User: What is the target?

Advisor: It is an SRPBCC family protein from Hyphomicrobiales, possibly a single domain of it.

User: Here are the target and a 79-residue minibinder. Where do they meet?

Target: MSYDGVFLDNSTVRFERLLPGPIERVWNYLTKSEYLETWLAGAKGDWRPGGEITLAFTFSAQDECGDSSCKGVIQDYDPPRLLSYNWTELDPAGKAKPASIVRFELSPEGDEVRLVLTHRKLAADEMPGFGAGWDSHLHYLAARLGGEPVKTFSEVFQPALKHYATLAKQ

Starting binder: SRRTEDEYFDELLDLMNEIGKLIKRVKKEKKMSKEDLTAAMMRKEPLFKRMVKADTPDEMEDIRKMMREMIEMLKRVLQ

Folding the sequences together gives this model.
Amino acid sequence: MSYDGVFLDNSTVRFERLLPGPIERVWNYLTKSEYLETWLAGAKGDWRPGGEITLAFTFSAQDECGDSSCKGVIQDYDPPRLLSYNWTELDPAGKAKPASIVRFELSPEGDEVRLVLTHRKLAADEMPGFGAGWDSHLHYLAARLGGEPVKTFSEVFQPALKHYATLAKQ
Amino acid sequence: SRRTEDEYFDELLDLMNEIGKLIKRVKKEKKMSKEDLTAAMMRKEPLFKRMVKADTPDEMEDIRKMMREMIEMLKRVLQ
């Protein structure tokens, strides 16, 4: 399996994927709780500029203790093309880590949709995990949009982590 | 170091997965207080970060030892 994530610098990971369209359907998978929970996280909050959201990551079946949650404030919101929010993870004790920023850009490309995902302001030691995490979740997103079965998250994530850990050492 | 870096990483990843499974089991069986469970999860994150950054066999052996110590502790809690 080829892994297409790029480290633009020591704090930024970028992905570019072609997804089944139409663009409004892909947008719903980024912004609606019922769709987000099928590929990324349980989601609550206000999807509008300045709105507060909470993501609870449930795809790691081995970790049920809530240390995989994120709080964010919506920054860019231009449906169906642009979504960004800050990304503040909570440690298991509930304390906030330094915030990063994720940005999703969608554009139509024939019957498909080009997604550009950029996650910036990451700590250097977070880069392999976020690279592997986004690669794996975007695999799930594509499969959900295409109606295809998927391997378990562990089966997708483990080889991705090996790839991005190696990439980060270069 | 070397020809075996893949083998080291695969072993460390298996140990990390075992730690995760044991923590989940400890939580489900209520074998730790909420505070002790939080402390265990806080130990796990630095091990993950060290695993992904490790460059030398000595670093990997240190991490392996620490992961095995945590696994033994969790297994004792589950007895």

Advisor: Two binder helices cover a largely helical site. It includes the target's nonpolar Pro92, Pro128, Leu161 and Ala165, along with charged Lys97, Asp125, Lys162 and Lys169. All structures and binding effects here are computed, not measured.

User: What does Asn17Glu do in the binder's first helix?

Advisor: Predicted affinity rises. Asn17 only grazes the target's Gln158, whereas glutamate hydrogen-bonds to both Ser154 and Gln158, probably helped by its longer reach. This mutant becomes the parent sequence.

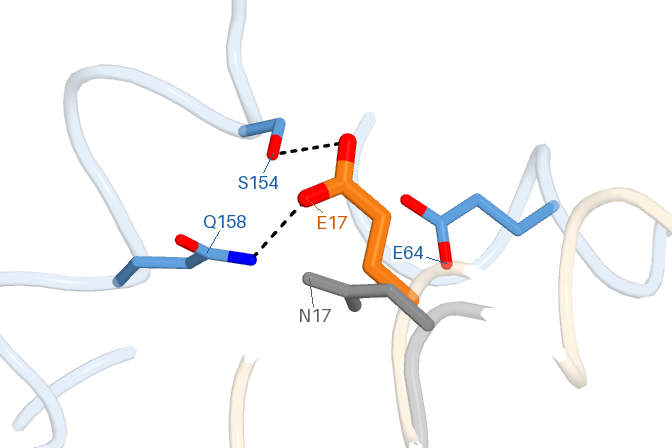
Asn17Glu near target Glu64, Ser154 and Gln158, with the old side chain gray, the new one orange and target residues blue. Here and below, any dashes link polar atoms that lie close in one sampled model; the discussion ignores those that don't recur across predictions.

User: And Met42Tyr, in the second helix?

Advisor: It underperforms in silico. Tyrosine retains methionine's contacts with the target's Asp91 and Pro92, adds Ala93 and hydrogen-bonds to Asp91. However, binder Val52 loses touch with target Ala165, so the local gain may cost fit elsewhere. Met42 stays.

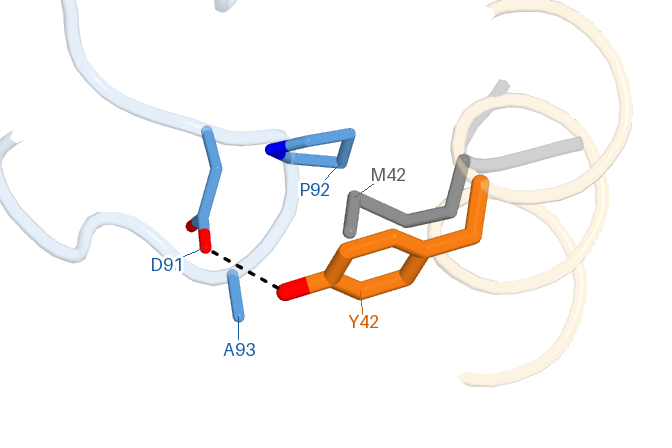
Met42Tyr beside target Asp91, Pro92 and Ala93.

User: What about Lys44Arg/Lys53Ala/Asp55Ser?

Advisor: This mutant is superior by the score and becomes the parent sequence. In the second helix, Lys44 has no lasting target contact, while arginine brushes Ala61, Gln62 and Cys65. Position 53 and loop position 55 remain marginal, near target Lys169. Elsewhere, binder Ile23 meets Cys65 and the Val52 backbone hydrogen-bonds to Lys169. No single mutation can be credited.

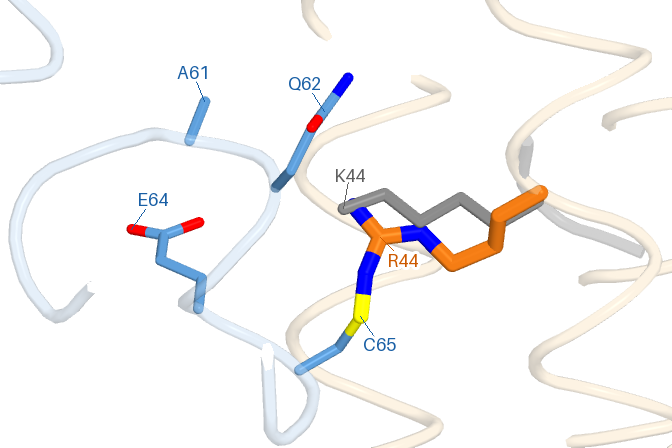
Lys44Arg with target Ala61, Gln62, Glu64 and Cys65.

User: How does Glu11Ile/Leu13Gly fare in the first helix?

Advisor: The pair is predicted to be beneficial and joins the parent sequence. Position 11 stays clear of the target, and glycine gives up most of leucine's contact with target Gln158. Binder Asp6 gains a salt bridge to Lys162. Removing bulk might let the helix settle differently, but neither mutation is tested alone.

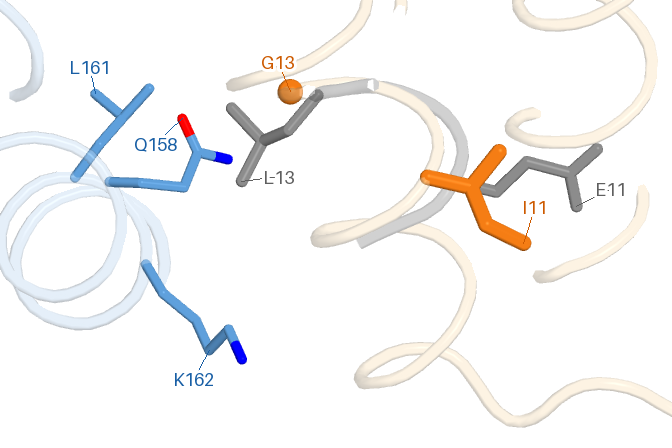
Leu13Gly and Glu11Ile, shown with target Gln158, Leu161 and Lys162.

User: What happens with Met41Gln/Glu45Met/Val52Thr in the second helix?

Advisor: Predicted affinity falls sharply. Gln41 lacks methionine's contact with target Pro92, and uncharged Met45 rests against Asp67 instead of pairing with Lys97. Thr52 trades Pro128, Ala165 and the Lys169 hydrogen bond for Gly129 and Phe157 as the binder repositions. All three are discarded.

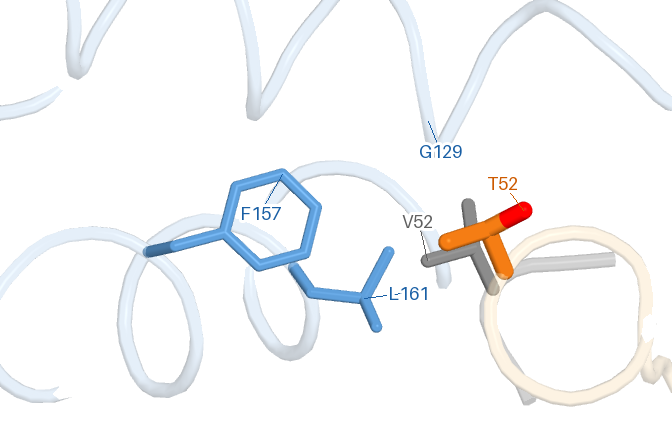
Val52Thr with target Gly129, Phe157 and Leu161, the old binder overlaid on the new pose.

User: And Lys24Tyr/Thr38Asn/Val52Met?

Advisor: It is far inferior to the parent sequence by the score. In the first helix, Tyr24 loses lysine's contacts with target Glu64 and Cys65. In the second, Asn38 holds Pro92 but not Ala93, and Met52 retains valine's nonpolar neighbors without the backbone bond to Lys169. Any of these losses could contribute.

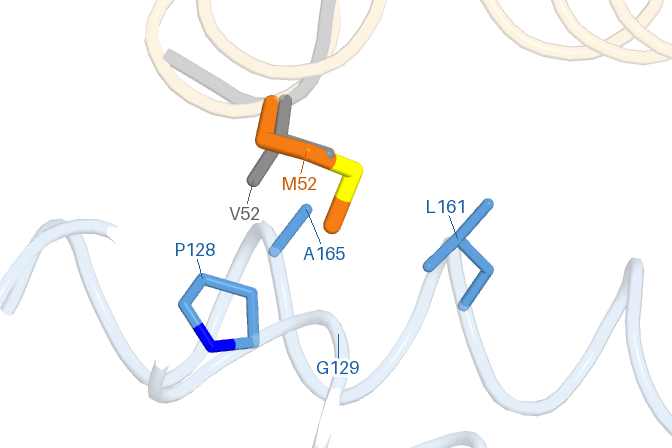
Val52Met among target Pro128, Gly129, Leu161 and Ala165.

User: What does Val52Thr do alone?

Advisor: The mutant is much less likely to bind, by the model. Threonine again leaves the target's Pro128, Ala165 and Lys169 for Gly129 and Phe157, and the binder moves, breaking the salt bridge from its Asp6 to Lys162. Threonine is about valine's size, so its hydroxyl probably suits this nonpolar patch poorly. This mutation could by itself account for the earlier triple mutant's repositioning.

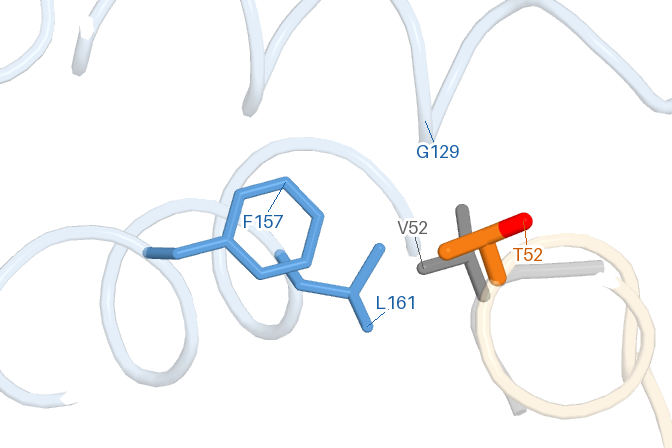
Val52Thr alone near target Gly129, Phe157 and Leu161, the old binder overlaid on the new pose.

User: How about Phe9Glu/Ala53Tyr?

Advisor: It is predicted to be strongly deleterious, and the model cannot place the binder reliably. In the parent sequence, first-helix Phe9 lies against the target's Leu161, Lys162 and Ala165, while Ala53 just grazes Lys169. A charge on that largely nonpolar surface is a plausible cause, though tyrosine's bulk may also matter.

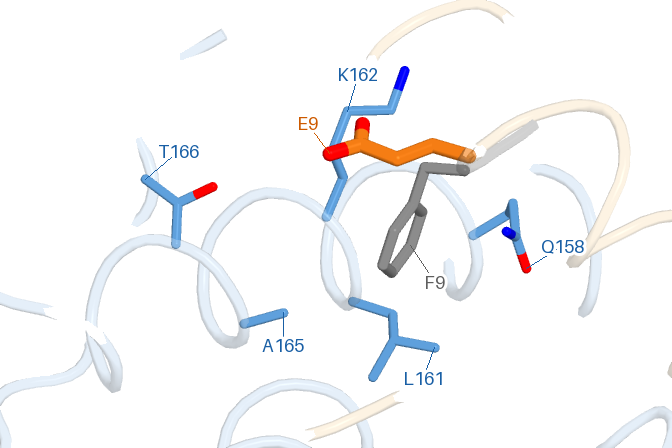
Phe9Glu overlaid on the parent pose, with target Gln158, Leu161, Lys162, Ala165 and Thr166.

User: What about Ala54Gly in the binder's loop?

Advisor: Predicted affinity drops steeply, with no dependable binding arrangement. Ala54 hydrogen-bonds to target Lys169 through its backbone, which glycine could also do, so contacts alone don't explain this. Glycine may make the loop too flexible.

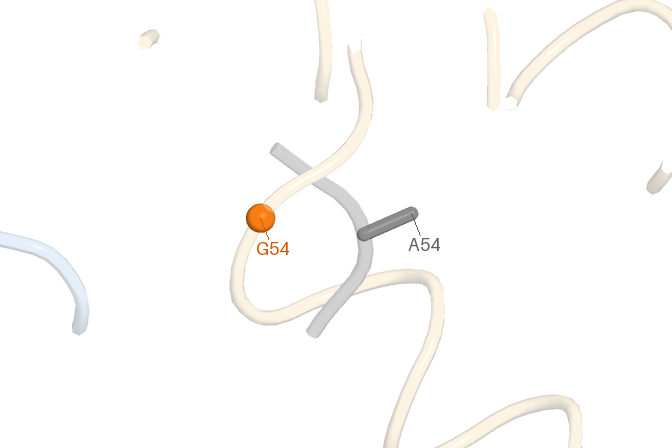
Ala54Gly overlaid on the parent pose, with no target residue close enough to draw.

User: And Glu45Tyr?

Advisor: It underperforms heavily in silico, leaving the binder's placement uncertain. Glu45 forms a salt bridge with target Lys97, which neutral tyrosine cannot replace. That suggests the negative charge matters here.

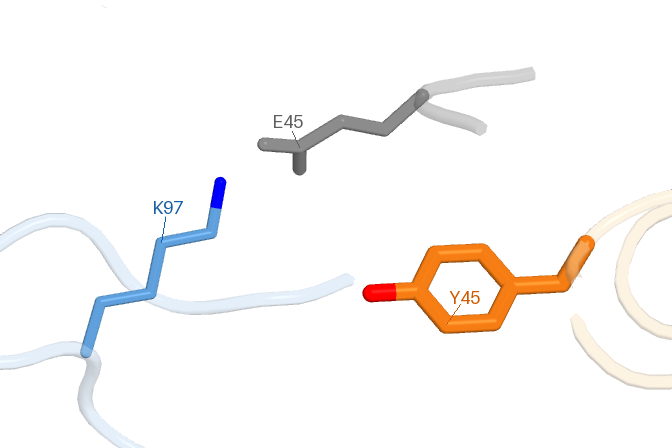
Glu45Tyr overlaid on the parent pose beside target Lys97.

User: What comes of Asp6Leu/Phe9His/Ala54Ile?

Advisor: By the model, this mutant is far less likely to bind, and no trustworthy complex emerges. Leucine cannot form Asp6's salt bridge to target Lys162, histidine is more polar than the phenylalanine covering Leu161 and Ala165, and isoleucine adds bulk to the loop by Lys169. Their effects cannot be separated.

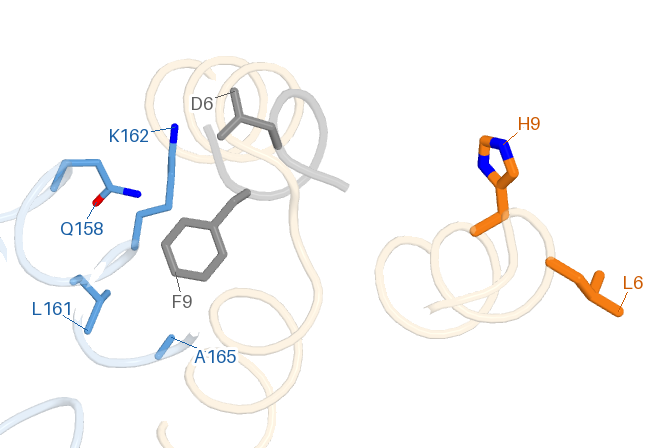
Phe9His and Asp6Leu overlaid on the parent pose, with target Gln158, Leu161, Lys162 and Ala165.

User: And Met41Leu/Arg44Ser/Phe48Trp, all in the second helix?

Advisor: The score rates it far inferior, and its position on the target is unresolved. In the parent sequence, Met41 touches the target's Asp67 and Pro92, Arg44 hydrogen-bonds to the Gln62 backbone, and Phe48 nestles among Gln62, Gly129, Phe157 and Leu161. Serine may be too short or tryptophan too large, and leucine's branching could also contribute.

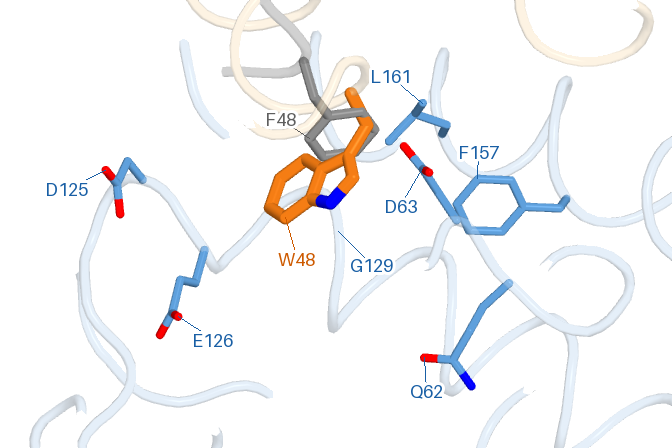
Phe48Trp with target Gln62, Asp63, Asp125, Glu126, Gly129, Phe157 and Leu161.

User: What does Gly13His do?

Advisor: It is predicted to be deleterious. Histidine lies against target Gln158 and hydrogen-bonds to it, where glycine hardly reaches. Yet binder Glu17 loses Ala61, Lys24 loses Cys65, and Arg44 loses its bond to Gln62. A bulky residue here may disturb the wider fit, consistent with the earlier gain when leucine goes. Gly13 stays.

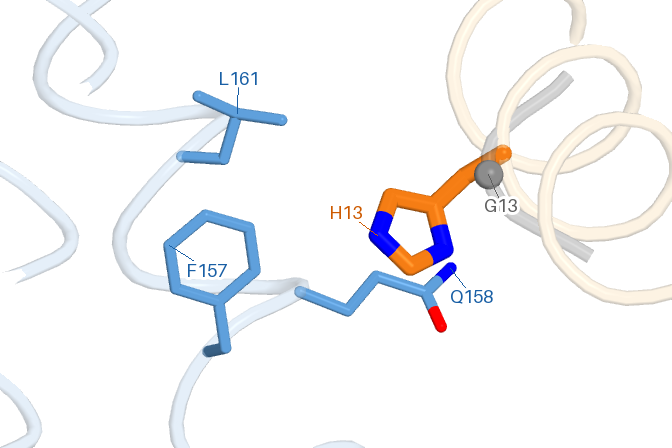
Gly13His near target Phe157, Gln158 and Leu161.

User: How does Phe48Leu/Ala54Trp compare?

Advisor: It falls far short of the parent sequence in silico, without a credible docked structure. Leucine may underfill Phe48's space beside target Phe157 and Leu161, while tryptophan may distort the loop that meets Lys169. Either could be responsible.

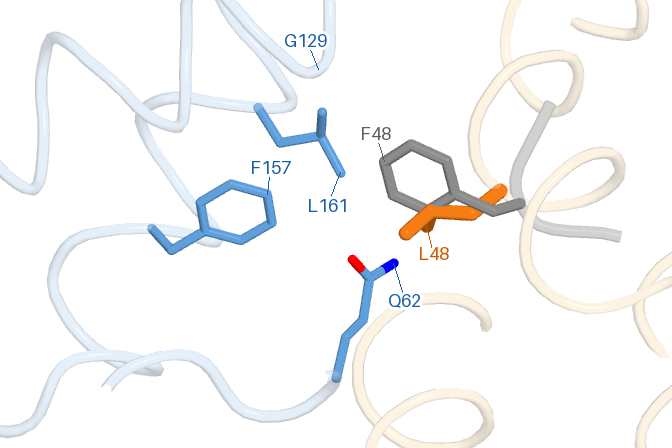
Phe48Leu overlaid on the parent pose, with target Gln62, Gly129, Phe157 and Leu161.

User: And Asp6Asn/Asp10Glu in the first helix?

Advisor: Predicted affinity falls greatly. Both aspartates form salt bridges with target Lys162. Asn6 still hydrogen-bonds to it but has no charge, and the longer Glu10 makes no persistent target contact. Binder Arg44 also lets go of Gln62. Both charge and reach seem to matter, though the mutations are not separated.

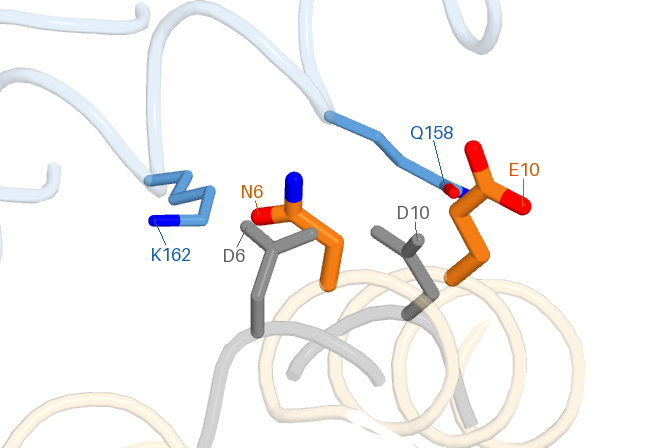
Asp6Asn and Asp10Glu with target Gln158 and Lys162.

User: Which design is best overall?

Advisor: The one carrying Glu11Ile/Leu13Gly/Asn17Glu/Lys44Arg/Lys53Ala/Asp55Ser. It far outperforms the starting binder in silico, with a confidently modelled interface.

Final binder: SRRTEDEYFDILGDLMEEIGKLIKRVKKEKKMSKEDLTAAMMRREPLFKRMVAASTPDEMEDIRKMMREMIEMLKRVLQ

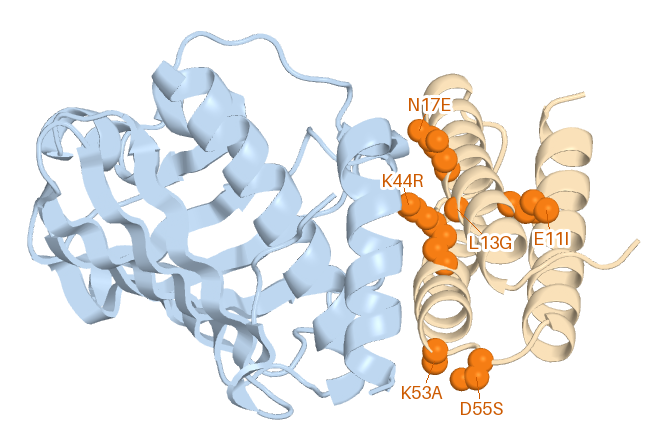
The final complex, with the target pale blue, the binder pale orange and side chains that differ from the start as orange spheres.

User: What does this target want from a binder?

Advisor: The predictions favor a nonpolar core of binder Phe9, Phe48 and Val52 around target Leu161, with Met41 and Met42 against Pro92. Around it they favor acidic side chains: Asp6 and Asp10 for Lys162, Glu45 for Lys97, and Glu17 for a hydrogen bond to Ser154. Binder Arg44 reaches the Gln62 backbone, and Ala54 presents its own backbone to Lys169. The evidence is clearest at positions 17, 42, 45, 52 and 54, and for keeping 13 small, since each is changed alone.

They disfavor polar residues in the core, loss of the salt bridges, glycine at 54, and bulky rings at 13 or 42, whose extra hydrogen bonds come with lost contacts elsewhere.